The target is the rRNA small subunit methyltransferase F RNA-binding PUA-like domain-containing protein from Candidatus Woesearchaeota.

Target sequence: MQEIKFLTSREKKRLGQEIQEQWDAPLPEGQYLANNKNRYYLFTGDLADEDQRRKISSLGCYFAEQSPIGLRLSIEGAQTIGAHATKNVIDVDRSMRKAWFEGEDLSFGEGTAGQDALKDCSGFVILRYDGIVLGCGRVKEGSVQNYLSKTRRLVDPLDG

Starting minibinder: SEAEAIIEKLKNAPPGNFFITAMFYLYEQKVSDETLKEVDKLSDDPLTKFAVRSILELRKKYGPDGGFEFIRIKN

Modelled complex:
């Protein structure tokens, strides 16, 4: 079903420019691939010892999806980009962290610091709790739409 | 123990790539549920706990090989 191709140098540069525009972050190091359904995959192999590198060198992790309004990041993509991101990043509290992992959209109350921070964001945003990136959402009229896939919705994995 | 060895190994993961690296490592090594639960108990690192708990939930929902999205890269 899926055809998978390595990005050309031009395509990789364009991806990097888009990431820079959306999150003011560099393109993470690694090998980038794309399928024919607008999904990007990233391979790094960083923890593999020599034996493991032979076993895992052929795997790519889902990183992002191209949409008409910008790049939508997977959890893994958000953590990778979010390490250096200074734009379109929103800090949340513990109750919002819990709601996020359960698949809920996040509503920010009028006059709160979170509502003020949201005003400076647009499009796809990275959610962060206490320095730990939780994933990627979309800003919509005083809230953040939850784009966490059904397979990744968990009882709060950071509790505890 | 196996859990302690895993905890030490994961300390070598780059901070910006921790989740991809840890999930890939733990998933490919087919670490048992009992060992993952022990890692969760022993580790004081929230990201390690996040990774092992994610794998346990994915296995619970989708079976021992399901849930996390990888692709094979052809040479």

All structures and binding effects here are computed estimates that only experiments could confirm.

## Round 1: K61Y, E69M, I71F

Once K61Y, E69M and I71F are made, the binder is predicted to grip more loosely than its parent, the best design so far (here the starting one).

In the parent, binder Lys61 hydrogen-bonds to the backbone of target Arg153. On the binder's strand, Glu69 forms a salt bridge with target Arg39, and Ile71 packs against target Ile4, Tyr41 and Gly60. The variant has no reliable pose, and no single mutation can be blamed.

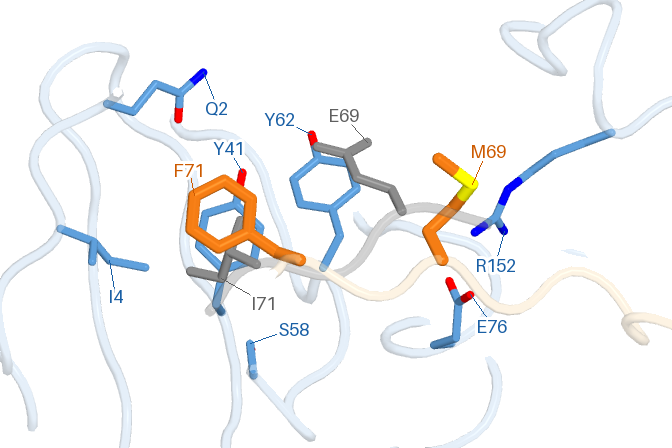
I71F and E69M near target Ile4, Tyr41 and Tyr62, with old side chains gray, new ones orange and target residues blue. Only one of the repeated predictions is pictured each time, with dashes for its possible hydrogen bonds; the text follows the consensus of the predictions, so the two can differ.

## Round 2: I71V

Under I71V, the modelled interaction is favoured.

Valine keeps isoleucine's packing and its backbone hydrogen bond to target Gly60. The contacts do not explain the gain, though the smaller β-branched side chain may fit more comfortably. This becomes the parent.

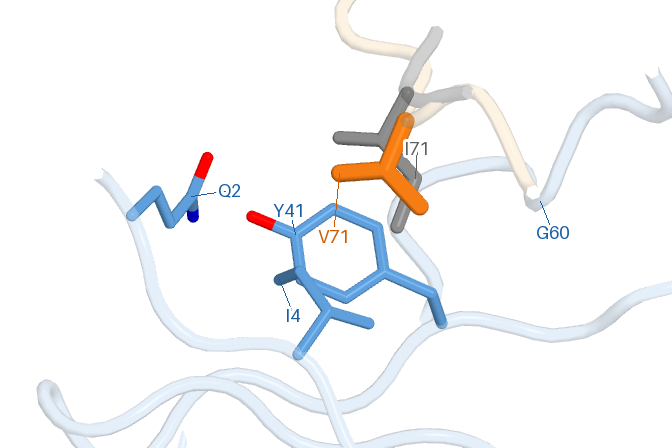
I71V beside target Ile4, Tyr41 and Gly60.

## Round 3: E69M

Note on E69M: predicted binding falls sharply.

Besides pairing with target Arg39, binder Glu69 hydrogen-bonds to target Tyr41, packs against Tyr41 and Tyr62, and makes a backbone hydrogen bond with Tyr62. Methionine offers length but no charge, and the pose becomes uncertain. The carboxylate probably anchors the strand.

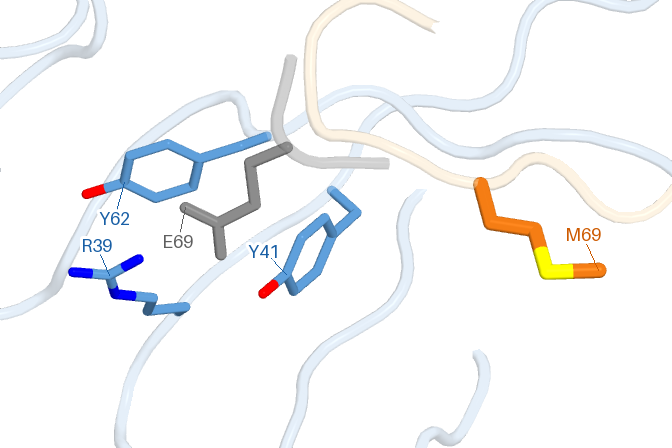
E69M beside target Arg39, Tyr41 and Tyr62.

## Round 4: L58M, K61P, E69K

L58M, K61P and E69K yield a binder expected to grip far less firmly than the parent.

Binder Leu58 rests on target Arg152, while Lys61 only grazes target Thr151. The variant cannot be placed reliably. Lysine at 69 would face the like charge of target Arg39, and proline at 61 could distort its helix; either might be responsible.

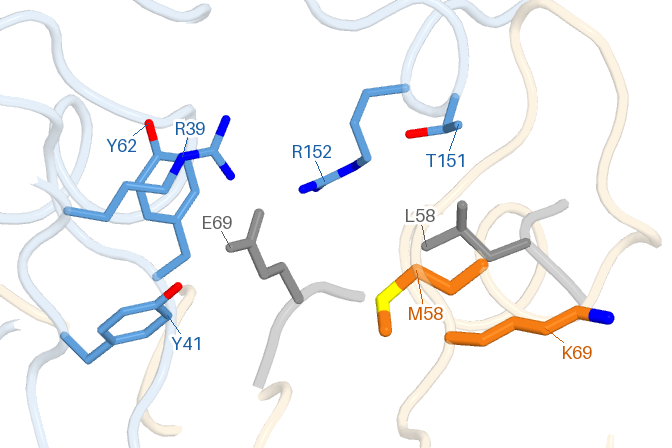
E69K and L58M near target Arg39, Tyr41 and Arg152.

## Round 5: P14N, R53W, K74M

With P14N, R53W and K74M in place, the predicted grip is much looser.

Binder Pro14 and Lys74 make little or no steady contact, whereas Arg53 hydrogen-bonds to the backbone of target Pro157 and Asp159. Tryptophan is unlikely to reproduce those bonds, making R53W the main suspect, but no dependable pose emerges and it is never tested alone.

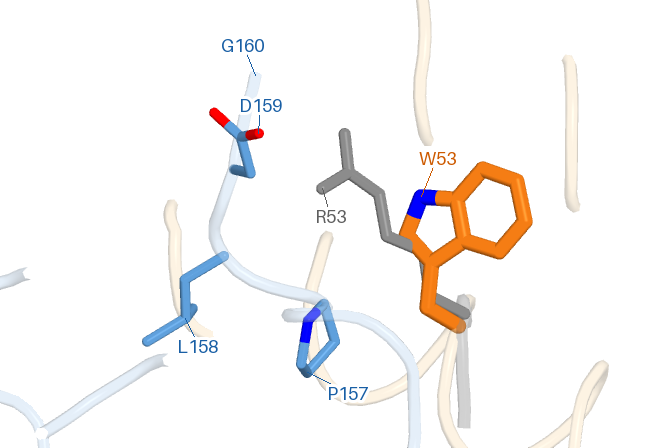
R53W beside target Pro157, Leu158 and Asp159.

## Round 6: V71T

Under V71T, the computed interaction is disfavoured.

Threonine has nearly valine's shape but puts a hydroxyl where a methyl was. The pose is no longer certain, suggesting that the patch around target Ile4, Tyr41 and Gly60 prefers a nonpolar partner.

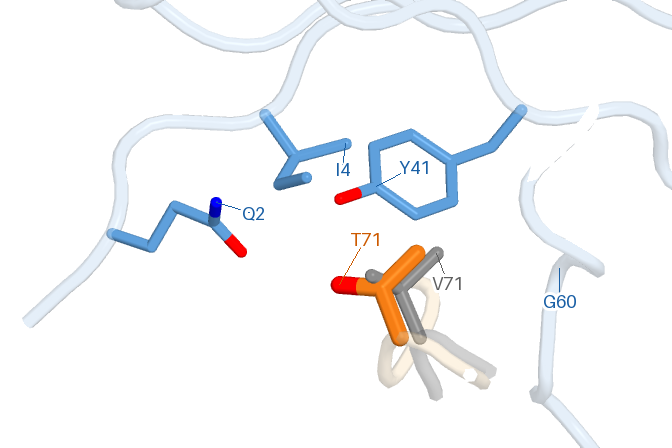
V71T beside target Ile4, Tyr41 and Gly60.

## Round 7: Q29G, E69D, K74D

Note on Q29G, E69D and K74D: predicted binding stays about level.

Binder Asp69 keeps the salt bridge to target Arg39 but loses the hydrogen bond to Tyr41. Positions 29 and 74 have little contact to give up, though binder Asn17 loses its bond to the backbone of target Glu29. Charge at 69 seems to matter more than reach. The parent is kept.

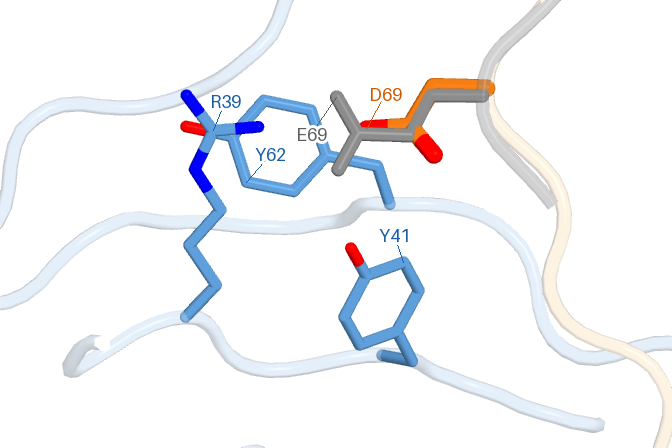
E69D beside target Arg39, Tyr41 and Tyr62.

## Round 8: F68W

F68W yields a binder modelled to grip far less firmly.

Binder Phe68, in the loop before the strand, packs against target Glu76 and Arg152. Tryptophan leaves no trustworthy pose, perhaps because its larger ring does not fit there.

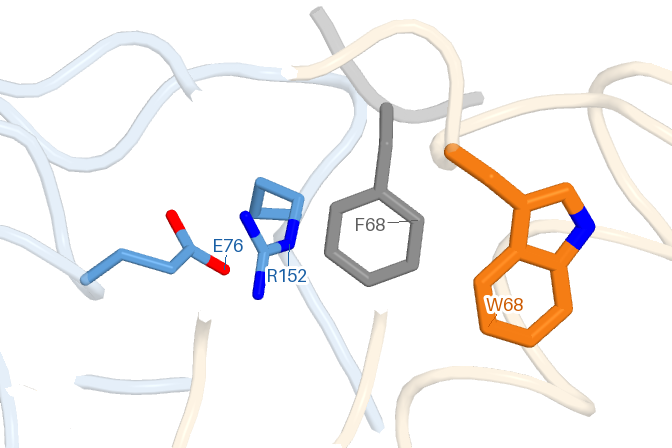
F68W beside target Glu76 and Arg152.

## Round 9: K9S, E69L, V71L

Once K9S, E69L and V71L are made, the expected grip is far looser.

Binder Lys9 has no steady contact in the parent. Leucine at 69 cannot form the salt bridge, and leucine at 71 changes the shape presented to target Ile4 and Tyr41. The placement is unreliable, and by analogy with round 3, the lost charge could be explanation enough.

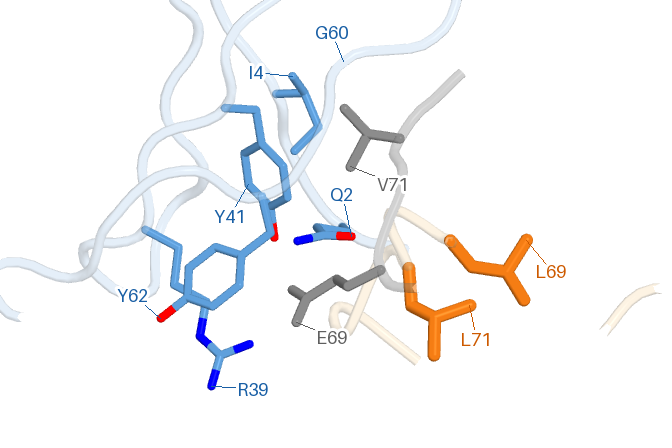
E69L and V71L near target Ile4, Arg39 and Tyr41.

## Round 10: N17L

Under N17L, the predicted interaction is essentially unaffected.

This binder loop position trades a hydrogen bond to the backbone of target Glu29 for packing against target Leu47. The two apparently balance, and the parent keeps Asn17.

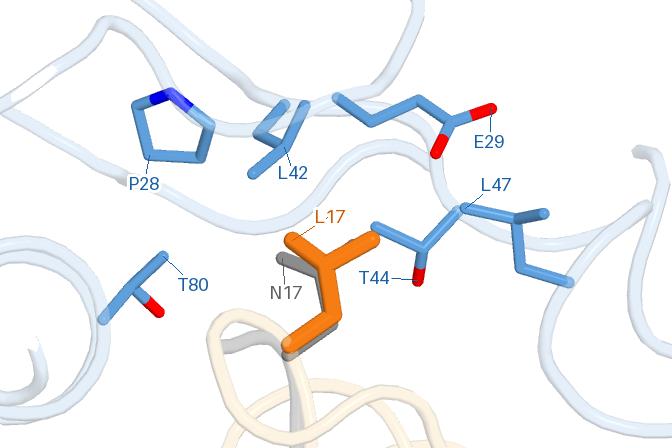
N17L near target Glu29, Thr44 and Leu47.

## Round 11: F19M, Q29N, L58Y

Note on F19M, Q29N and L58Y: computed binding goes down.

Binder Phe19 packs against target Glu76 and Gln79, Leu58 meets target Arg152, and Gln29 only brushes target Gln52. Losing the ring at 19 or adding one at 58 could upset the packing, but the uncertain pose leaves the cause open.

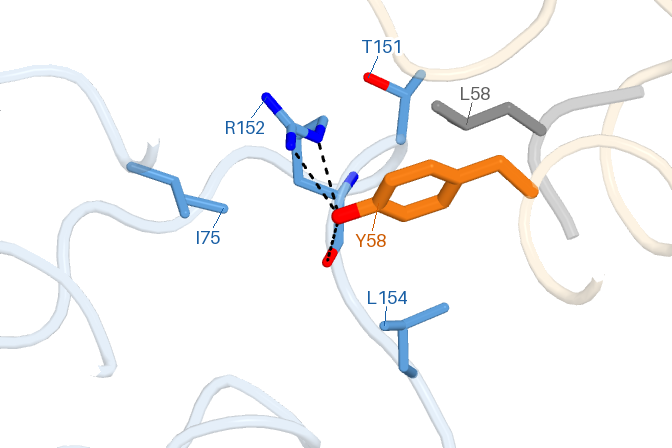
L58Y near target Thr151, Arg152 and Leu154.

## Round 12: E57Q

E57Q yields a binder predicted to grip more firmly than the parent.

Binder Glu57 only packs against target Leu154. Glutamine keeps that contact, also packs against target Val155 and hydrogen-bonds to its backbone. A neutral amide, which can donate a hydrogen bond, probably suits this nonpolar stretch better. Elsewhere, binder Ile20 and Tyr25 pick up target Thr44 and Ala48, respectively. The mutation is carried forward.

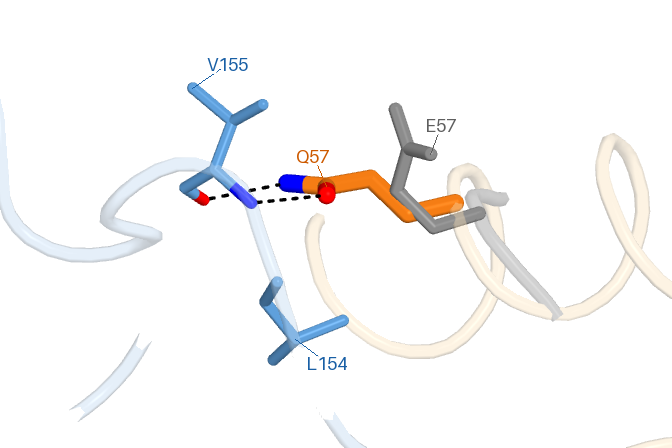
E57Q beside target Leu154 and Val155.

## Round 13: N12G, F68L, F70L

Once N12G, F68L and F70L are made, the modelled grip is tighter.

Binder position 12 skims target Leu47 before and after. Leu68 keeps Phe68's contact with target Cys61 but leaves Glu76, while position 70 shifts from target Leu59 to Ser58 and Cys61. Binder Ile73 loses its backbone hydrogen bond to target Ser58. These contacts offer no clear reason for the gain, and all three mutations enter the parent.

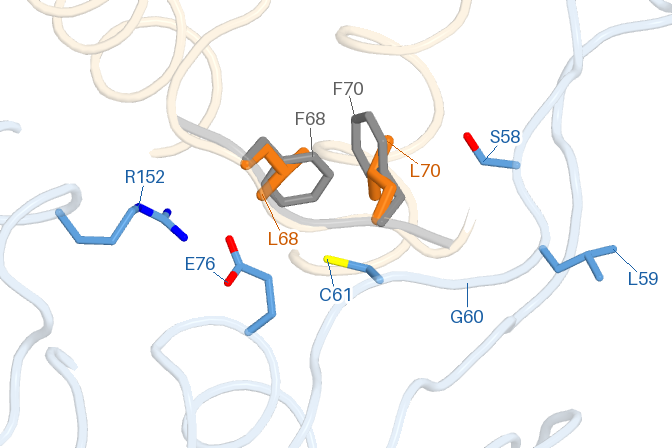
F70L and F68L near target Ser58, Leu59, Cys61 and Glu76.

## Round 14: L70F

Under L70F, the predicted interaction is disfavoured.

Binder Phe70 packs against target Leu59 and Cys61, and Ile73 recovers its backbone bond, but binder Lys9 loses a salt bridge to target Asp49. The reason is unclear, yet this isolated reversal shows that leucine is preferred in this background. It stays.

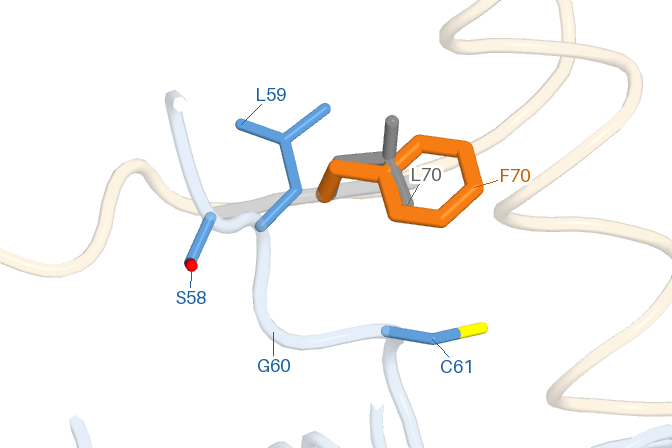
L70F beside target Ser58, Leu59 and Cys61.

## Round 15: F24Q, E28K, L70F

Note on F24Q, E28K and L70F: expected binding goes up.

Binder Phe24 packs against target Phe43, Ile56 and Ser58; Gln24 instead hydrogen-bonds to target Asp46. Binder Glu28 hydrogen-bonds to target Ser58 and the Ser57 backbone; Lys28 keeps the backbone bond and forms salt bridges with target Asp46 and Asp51. Binder Gln29 now bonds to target Asp51, and Tyr27 and Phe70 both meet target Leu59.

Since L70F alone is unfavourable, the gain probably comes from matching the acidic patch at positions 24 and 28, although their shares cannot be separated. All three mutations are carried forward.

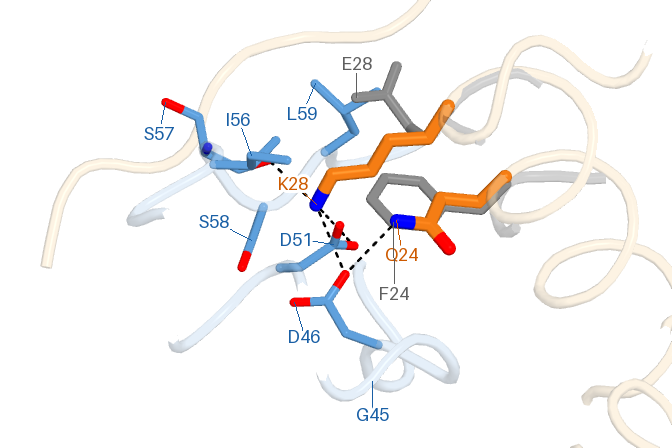
E28K and F24Q near target Asp46, Asp51 and Ser57.

## Round 16: Q24N, L47F, E69N

Q24N, L47F and E69N yield a binder computed to grip far less firmly.

Binder Asn24 may be too short to reach target Asp46, Phe47 adds bulk where leucine only brushes target Gln79 and Ile132, and Asn69 lacks the charge to pair with target Arg39. No convincing pose results. The lost charge fits earlier rounds, though the others may contribute.

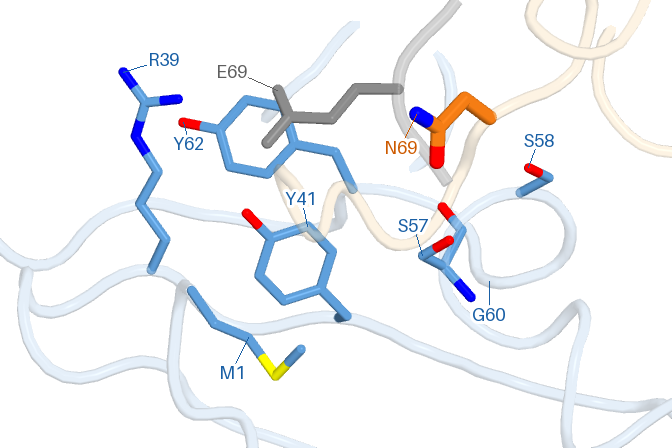
E69N near target Arg39, Tyr41 and Tyr62.

## What the target wants

The best design comes from round 15. It carries N12G, F24Q, E28K, E57Q, F68L and I71V, and is predicted to bind far better than the start, with a confidently modelled interface.

Final sequence: SEAEAIIEKLKGAPPGNFFITAMQYLYKQKVSDETLKEVDKLSDDPLTKFAVRSILQLRKKYGPDGGLEFVRIKN

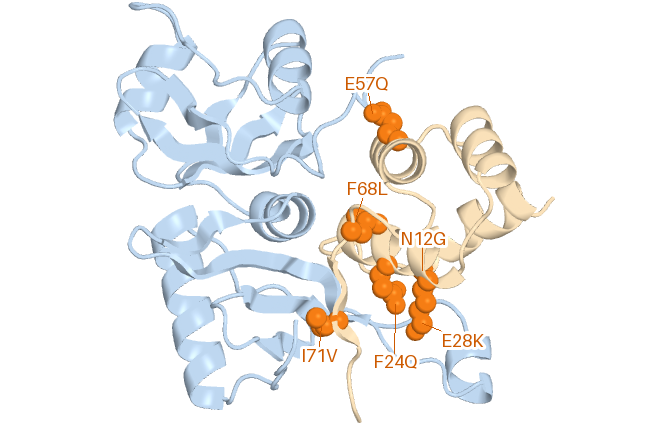
The final complex, with the target pale blue, the binder pale orange and side chains that differ from the start as orange spheres.

The predictions favour a binder strand that pairs with the target's backbone at Ser58, Gly60 and Tyr62. Binder position 69 needs an acid facing target Arg39, as every variant without one fares worse. Position 71 prefers small, nonpolar valine. Position 70 takes leucine or phenylalanine, with leucine ahead in the only direct comparison.

On the binder's helices, the models favour glutamine at 24 together with lysine at 28, facing the acidic patch of target Asp46 and Asp51, and glutamine at 57 against the backbone of target Val155. Binder Arg53 retains its hydrogen bonds, and Phe19, Ile20, Phe50 and Ile73 supply packing, though none is tested alone.

The predictions argue against removing or reversing the charge at binder position 69, placing a hydroxyl at 71, or enlarging 68 to tryptophan.